# Fitting an antibody Fv to a helix-and-loop site on cytochrome c556

This site on cytochrome c556 from Betaproteobacteria poses a mixed chemical problem. Its helices set small residues and phenylalanines among lysines, while an adjoining loop presents a glutamate and exposed backbone. A binder has to cover the nonpolar surface while accommodating charges of both signs. Nothing here comes from measurement: every structure and outcome is a computed prediction.

Target sequence: MKLKHLILAAIAPTLVAGTGLAYAQFKKPEDAIKYRQSAFTVMANSFGKIAAVVKGEAPFNKDEVAKNAAVVAMISTLPWQAFGPGTEGGNALPGVWSDNAKFKAAGEKMQLAVASLNTAAQSGDQEAIKKAFGAAGATCKGCHDDFKKK

Starting Fv: VH: QVQLQQSGPRLVRPSQTLSLTCAISGDSVDSFLSDWSWIRQSPSRGLEWLGRTQPYRPGGDDYAVSVKSRITVNPDTSRNQFTLQLNSVTPEDTALYYCARRKFPFLPSEKEKYYWGQGTLVTVSS VL: QSALTQPASVSGSPGQSITISCTGTSSDVGRYRYFSWYQQHPDKAPKVLLYEVSKRPSGVSSRFSGSKSGNTASLTISGLQAEDQADYHCSSFAGSSLYVFGGGTKLTVL

The two are predicted to dock like this:
Amino acid sequence: MKLKHLILAAIAPTLVAGTGLAYAQFKKPEDAIKYRQSAFTVMANSFGKIAAVVKGEAPFNKDEVAKNAAVVAMISTLPWQAFGPGTEGGNALPGVWSDNAKFKAAGEKMQLAVASLNTAAQSGDQEAIKKAFGAAGATCKGCHDDFKKK
Amino acid sequence: QVQLQQSGPRLVRPSQTLSLTCAISGDSVDSFLSDWSWIRQSPSRGLEWLGRTQPYRPGGDDYAVSVKSRITVNPDTSRNQFTLQLNSVTPEDTALYYCARRKFPFLPSEKEKYYWGQGTLVTVSS
Amino acid sequence: QSALTQPASVSGSPGQSITISCTGTSSDVGRYRYFSWYQQHPDKAPKVLLYEVSKRPSGVSSRFSGSKSGNTASLTISGLQAEDQADYHCSSFAGSSLYVFGGGTKLTVL
């Protein structure tokens, strides 16, 4: 019984060490910058489609709103891996690295808010969607005000 | 205090390109959840929405069908402005041109904010 | 021809209430969902009075109210005052990413 737990621990380090793909994804700082900018672009596009519905510019379609909210929630988990040391640049202010704890907290707040938006969107409750959309937007603005070039 | 200040020519020849600029102070053109629009007004057609840019959102530009083949609305974050470019103008493009901003609120208790430029009268004539 | 139809003119006396209508010309369900209203005095830019049918921006008097039934929005001005004499424009999205204005209504205060 105790030996199975030791075998599982040994497997985990081997998998990390053997996967050059995770390390290769960010061999150059330019690749990390491109990755995070692309992730934010996809997220902003889908968030903007929900904005159009909330703003009354498009009709409400539950399935389309739910699809876009799911994209925002999923993609919101991706950019943070591309802000490692040595990836300074793009539109990111130095505070992303010099005050990294604050940056991570802002990212986590945004991820929680867009997850709540996704839950509201799955319900189809338009008032809940509008409220959660506003909360998510405020977290996007809050992070940008502190950490994005104007 | 956000302000929109327009500039551009008062007279444009037929077949030329009309270019107008809307300079922004008090906030950024790439401000989140902001729409930046051009609207024109003439005695014969009244108010006409021409198009908008949404710099916070990729692919967020929209143009009126009547001008879609001739119009571009471009943000410029370095100069903090946005421009109207209307190609191949005719006398029917003679109008008073406005730039405008619609800012969507983040909180449900907040209200939308609207801002207008002062207007630029453009005459298209030989 | 505008996609939104307004009466060309309306009139009222000081202290009265008046209503201006704005009707979408298409029967498509959900097309005219959120209406806006603008006040425009001579030689001035339009000013937003209402958005989302009935919401007022900061600084707009509660004398201005709005409602909607189907594709028809209504602007009501209560306690009519001389300075309310102006042009009034409605607007909405009319499908195909089109933001459209009505033809406008001239309000005369007698």

Binder residues carry H: for the heavy chain or L: for the light chain, and target residues have no prefix. Numbering runs sequentially along each chain rather than following an antibody scheme.

At the start, H:Phe32, H:Leu33, H:Phe104 and H:Phe106 cover the helical surface around Phe47, Phe133 and Gly137. H:Asp35 pairs with Lys55, H:Arg52 and H:Arg102 with Glu57, and L:Glu52 with Lys130. Each variant is built on the working design, the best one so far.

## 1. Arginine in place of L:Glu52

Arginine in place of L:Glu52 likely makes the Fv a far looser binder than the starting design. The original CDR-L2 glutamate forms a salt bridge with Lys130, whereas the variant cannot be placed reliably on the target. Repulsion between arginine and that lysine is a plausible cause, although there are no trustworthy new contacts to inspect. Glutamate stays.

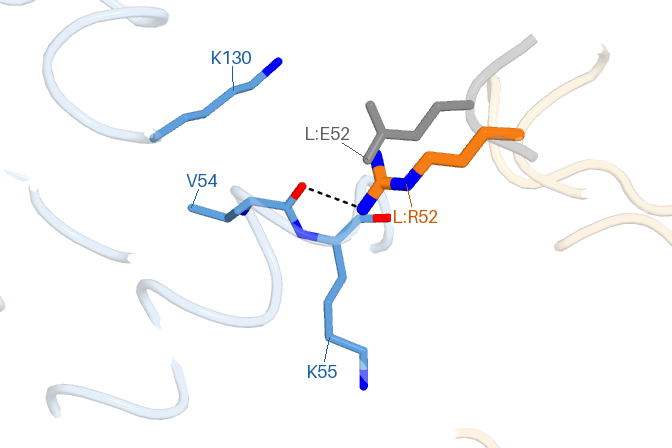
Arginine in place of L:Glu52, with the old side chain gray, the new one orange, and target residues Val54, Lys55 and Lys130 blue. Here and below, any dashes link polar atoms that lie close in one sampled model; some don't hold up in repeat predictions, and the text doesn't count them.

## 2. Glutamine in place of H:Tyr56

Glutamine in place of H:Tyr56 is expected to lower affinity sharply. This CDR-H2 tyrosine only grazes Ala44, Ala51 and Lys55. Glutamine makes similarly faint contact with Ala44 and Lys148, and nearby H:Pro58 leaves Thr41. Such small differences hardly explain the loss, so the ring may matter for supporting its own loop. Tyrosine is retained.

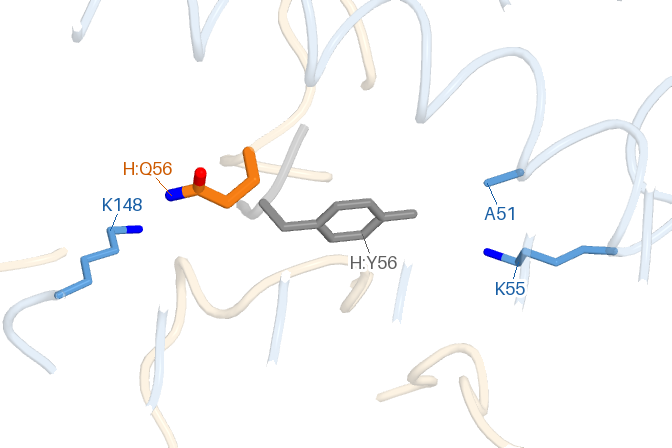
Glutamine in place of H:Tyr56, shown with Ala51, Lys55 and Lys148.

## 3. Methionine in place of H:Gln54

If methionine in place of H:Gln54 is tested, it should come out ahead of the working design. The CDR-H2 glutamine brushes Lys55, while methionine has no lasting contact with the target. Elsewhere, H:Leu33 settles against Phe47, and the backbone of H:Pro58 loses its hydrogen bond to Asn45. Any benefit seems indirect, perhaps through the nonpolar side chain seating the heavy-chain loops differently. Methionine enters the working design.

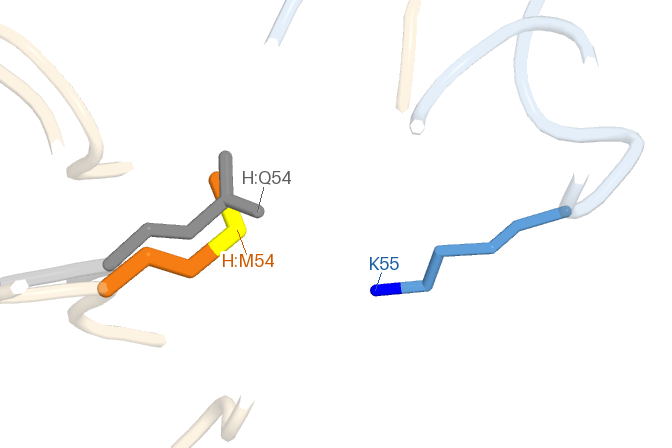
Methionine in place of H:Gln54, shown with Lys55.

## 4. Arginine in place of L:Tyr34, tyrosine in place of L:Phe93

The variant with arginine in place of L:Tyr34 and tyrosine in place of L:Phe93 probably binds the target worse. In CDR-L1, the old tyrosine lies against Lys55 and Gly56. Arginine hydrogen-bonds to the Lys55 backbone, pairs its own backbone with that of Gly56, and rests on Gly56 and Glu57. In CDR-L3, either ring meets Glu57.

The pose shifts: L:Tyr32 and L:Tyr99 gain contacts with the target loop, but H:Phe32 leaves Cys140 and His144, and H:Leu33 leaves Phe47. The gains at the loop apparently fail to repay the losses on the helices. Neither substitution is kept.

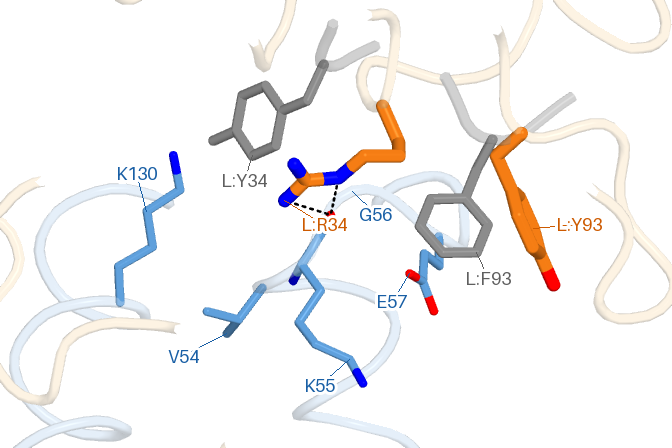
Arginine in place of L:Tyr34 and tyrosine in place of L:Phe93, shown with Val54, Lys55, Gly56, Glu57 and Lys130.

## 5. Glycine in place of H:Leu33, tyrosine in place of H:Phe106

With glycine in place of H:Leu33 and tyrosine in place of H:Phe106, the binder is predicted to grip the target far worse. The CDR-H1 leucine touches Phe47 and Phe133, which glycine has no side chain to reach. The CDR-H3 ring moves from Gly137, Ala138 and Lys141 to Phe133 and Gly134, and H:Phe32 loses Cys140 and His144. Poorer nonpolar coverage is a likely cause, but this pair cannot apportion the blame. Both are dropped.

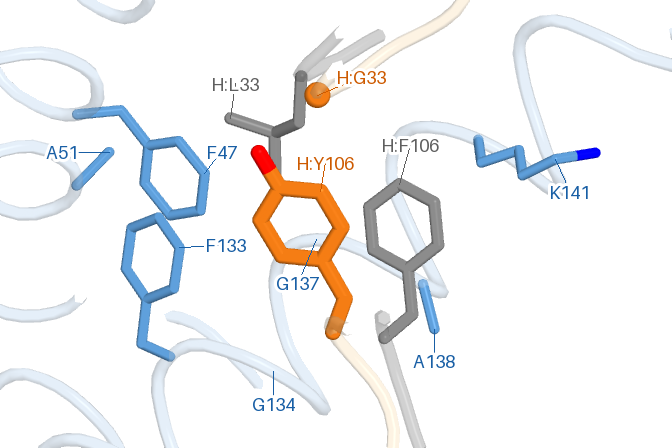
Glycine in place of H:Leu33 and tyrosine in place of H:Phe106, with target residues including Phe47, Phe133, Gly134, Gly137 and Lys141.

## 6. Tyrosine in place of L:Phe93

Should tyrosine in place of L:Phe93 be adopted alone, the target is expected to be held much more weakly. The ring still lies against Glu57, while L:Arg33 gains Gly56 and H:Phe32 loses His144. The contacts do not explain so large a penalty, though the added hydroxyl may fit poorly. Variant 4 contains the same substitution and suffers less, suggesting that its arginine partly compensates. Phenylalanine stays.

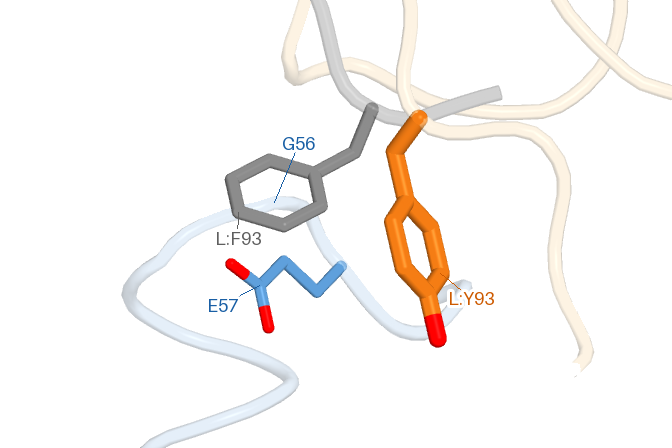
Tyrosine in place of L:Phe93, shown with Gly56 and Glu57.

## 7. Glutamate in place of H:Lys103, glycine in place of L:Leu98

Glutamate in place of H:Lys103, together with glycine in place of L:Leu98, likely makes the Fv a tighter binder than the working design. Neither position, in CDR-H3 and CDR-L3 respectively, contacts the target consistently before or after. However, H:Tyr56 gains a hydrogen bond to Lys55, H:Arg102 bonds to that residue's backbone, and H:Pro58 meets Ala44. H:Leu33 loses Phe47, L:Tyr34 loses Lys55, and the L:Glu52 salt bridge to Lys130 opens, hinting that variant 1 suffers from more than a missing bridge.

The charge reversal may suit this lysine-rich surface, or glycine may let the loops settle, but their contributions cannot be separated. Both are carried forward.

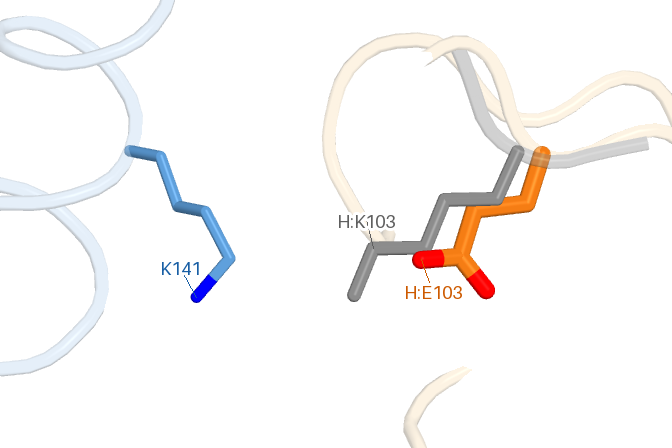
Glutamate in place of H:Lys103, shown with Lys141.

## 8. Phenylalanine in place of H:Leu33, proline in place of L:Arg33

Phenylalanine in place of H:Leu33 and proline in place of L:Arg33 are together expected to lower affinity greatly. Phenylalanine keeps the Phe133 contact and adds Ala51. The CDR-L1 arginine hydrogen-bonds to the backbone at Val53, Val54 and Gly56, whereas proline, which has no backbone NH, merely skims Gly56. H:Arg102 also loses its hold on Lys55, and H:Phe104 leaves Val54. Disruption around the target loop is a reasonable explanation, though crowding by phenylalanine remains possible. Neither is retained.

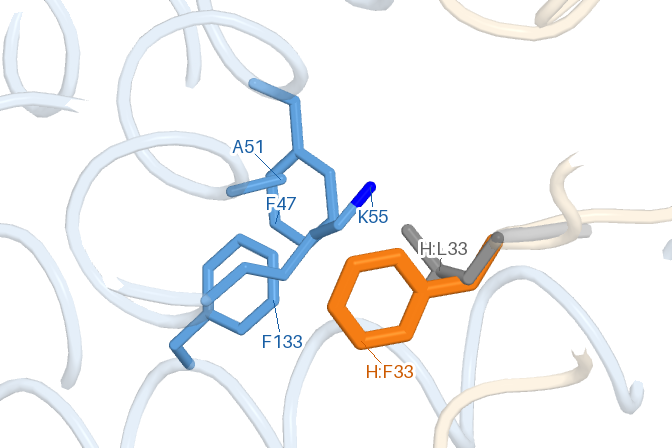
Phenylalanine in place of H:Leu33, shown with Phe47, Ala51, Lys55 and Phe133.

## 9. Lysine in place of H:Leu33, phenylalanine in place of L:Arg31

If lysine in place of H:Leu33 is tested with phenylalanine in place of L:Arg31, the pair should come out far behind the working design. The new CDR-L1 ring turns a glancing contact with Pro59 into a firmer one, but lysine gives up Phe133 and finds no stable partner. The pose moves, separating H:Arg102 from Lys55 and H:Pro58 from Ala44. A charged group probably suits the aromatic patch poorly, although its effect is not isolated. The working design is unchanged.

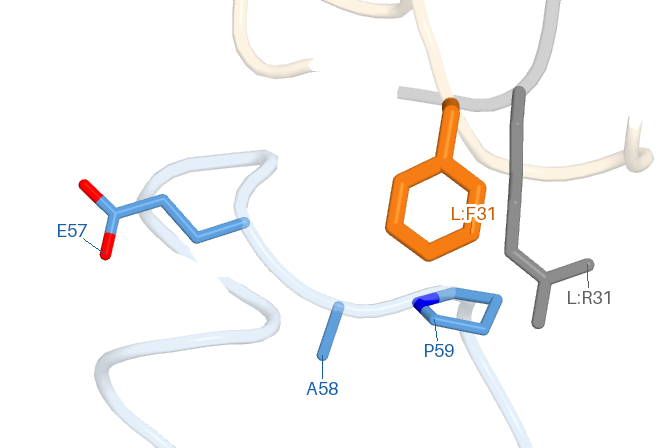
Phenylalanine in place of L:Arg31, shown with Glu57, Ala58 and Pro59.

## 10. Glycine in place of H:Pro105

The variant with glycine in place of H:Pro105 probably binds the target better. Neither residue makes a persistent target contact, but the position lies between H:Phe104 and H:Phe106 in CDR-H3. H:Phe32 gains Lys141, and H:Arg52 moves away from the like charge of Lys55, although L:Arg33 approaches Lys130. Removing proline's backbone constraint may help the neighboring rings sit comfortably. Glycine joins the working design.

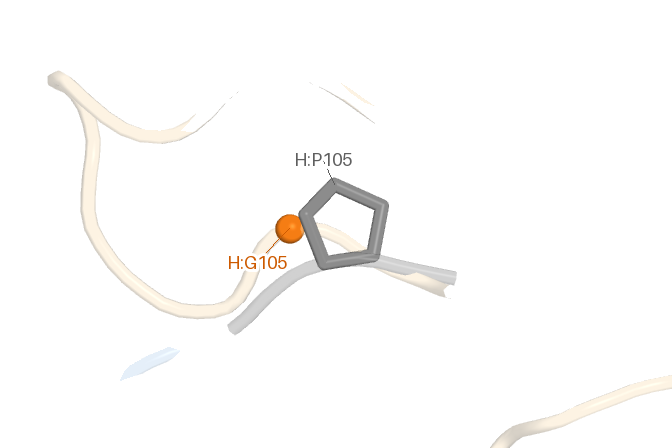
Glycine in place of H:Pro105, with no target residue near enough to be drawn.

## 11. Glycine in place of H:Leu33

With glycine alone in place of H:Leu33, the modelled grip on the target is far worse. Leucine now touches Phe133 and hydrogen-bonds to Lys55 through its backbone, and glycine keeps neither interaction. H:Phe106 slides from Lys141 toward Phe133 and Gly134, much as the tyrosine does in variant 5. This suggests that leucine both covers the aromatic patch and keeps that ring in position. Leucine stays.

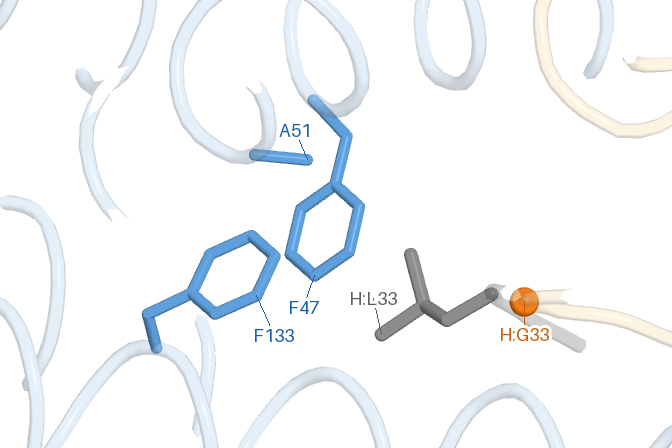
Glycine in place of H:Leu33, shown with Phe47, Ala51 and Phe133.

## 12. Glycine in place of H:Arg52, arginine in place of H:Tyr56

Should glycine in place of H:Arg52 and arginine in place of H:Tyr56 be adopted, the target is predicted to be held far more weakly. The original CDR-H2 residues provide a salt bridge to Glu57 and a hydrogen bond to Lys55, respectively. No dependable bound arrangement emerges for the variant. Moving positive charge from beside a glutamate to beside a lysine could be unfavorable at both ends. The pair is discarded.

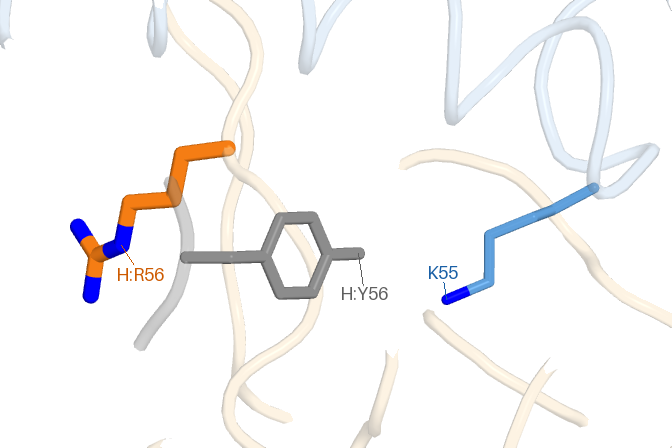
Arginine in place of H:Tyr56, shown with Lys55 after laying the variant onto the earlier design's pose.

## 13. Glutamate in place of H:Asp35, glutamine in place of L:Arg33

Glutamate in place of H:Asp35, with glutamine in place of L:Arg33, likely makes the Fv a looser binder. The longer CDR-H1 acid still pairs with Lys55 and remains close to Glu57. Glutamine preserves the backbone bond with Gly56 but loses arginine's bonds to Val53 and Val54. H:Tyr56 and H:Arg102 also lose their hydrogen bonds to Lys55. Either substitution could be disturbing this polar network, and neither is kept.

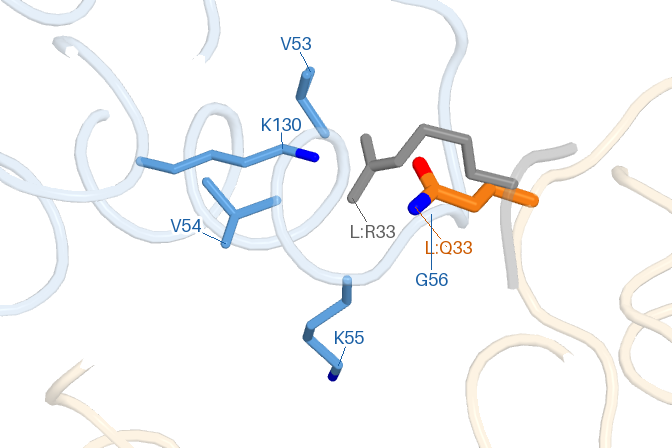
Glutamine in place of L:Arg33, shown with Val53, Val54, Lys55, Gly56 and Lys130.

## 14. Leucine in place of L:Arg33

Leucine in place of L:Arg33 is expected to leave affinity about intact. Arginine's hydrogen bonds disappear, but so does its charge near Lys130, and leucine lies along Gly56, Ala58 and Pro59. L:Tyr34 gains contact with Lys55 and a hydrogen bond to Lys130, while H:Arg102 and H:Phe104 give up interactions with Lys55. Nonpolar contact and reduced repulsion seem to balance the losses. With no clear gain, arginine stays.

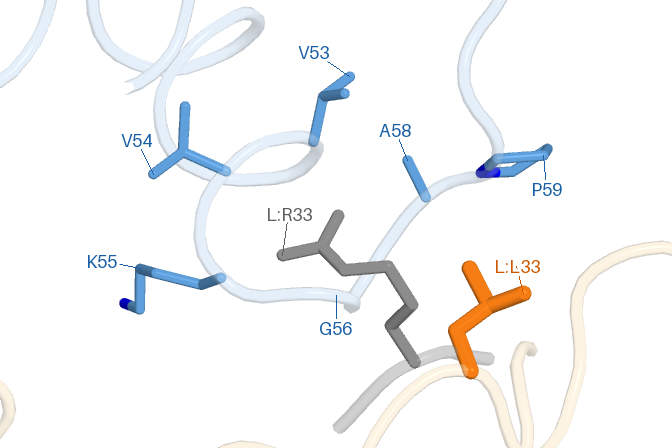
Leucine in place of L:Arg33, with target residues including Val53, Val54, Gly56, Ala58 and Pro59.

## The resulting design and what the target favors

The best design is variant 10, which carries H:Met54, H:Glu103, H:Gly105 and L:Gly98. It is predicted to bind far better than the starting Fv, and its interface is modelled with confidence.

Final Fv: VH: QVQLQQSGPRLVRPSQTLSLTCAISGDSVDSFLSDWSWIRQSPSRGLEWLGRTMPYRPGGDDYAVSVKSRITVNPDTSRNQFTLQLNSVTPEDTALYYCARREFGFLPSEKEKYYWGQGTLVTVSS VL: QSALTQPASVSGSPGQSITISCTGTSSDVGRYRYFSWYQQHPDKAPKVLLYEVSKRPSGVSSRFSGSKSGNTASLTISGLQAEDQADYHCSSFAGSSGYVFGGGTKLTVL

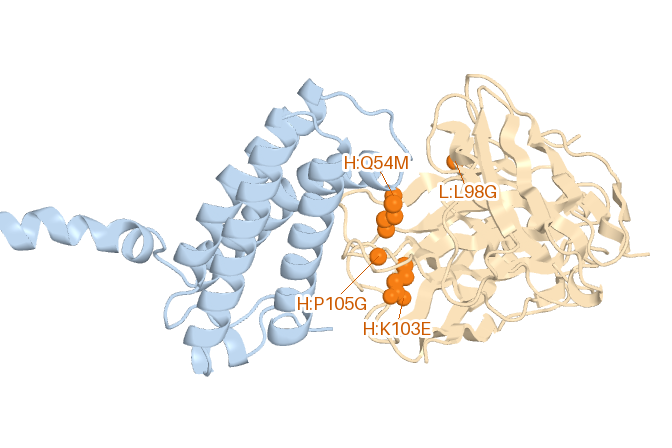
The whole final complex, with the target pale blue, the binder pale orange, and side chains that differ from the start as orange spheres.

On the helices, the predictions favor nonpolar coverage. The clearest case is H:Leu33 against Phe133, since every variant that replaces it falls far behind, though only glycine is examined alone. H:Phe32, H:Phe104 and H:Phe106 extend that coverage with aromatic rings, a role inferred mainly from their contacts.

Around the loop, the favored arrangement matches charges: H:Asp35 faces Lys55, H:Arg52 and H:Arg102 face Glu57, and L:Glu52 faces nearby Lys130. Tyrosine is preferred to glutamine at H:56, and phenylalanine to tyrosine at L:93. Position L:33 accepts either a hydrogen-bonding arginine or a nonpolar leucine.

The predictions argue against stripping the side chain from H:33, putting positive charge at L:52, or gaining loop contacts at the helices' expense. They favor keeping the contact residues and adjusting their neighbors, since none of the retained substitutions makes a steady contact with the target itself.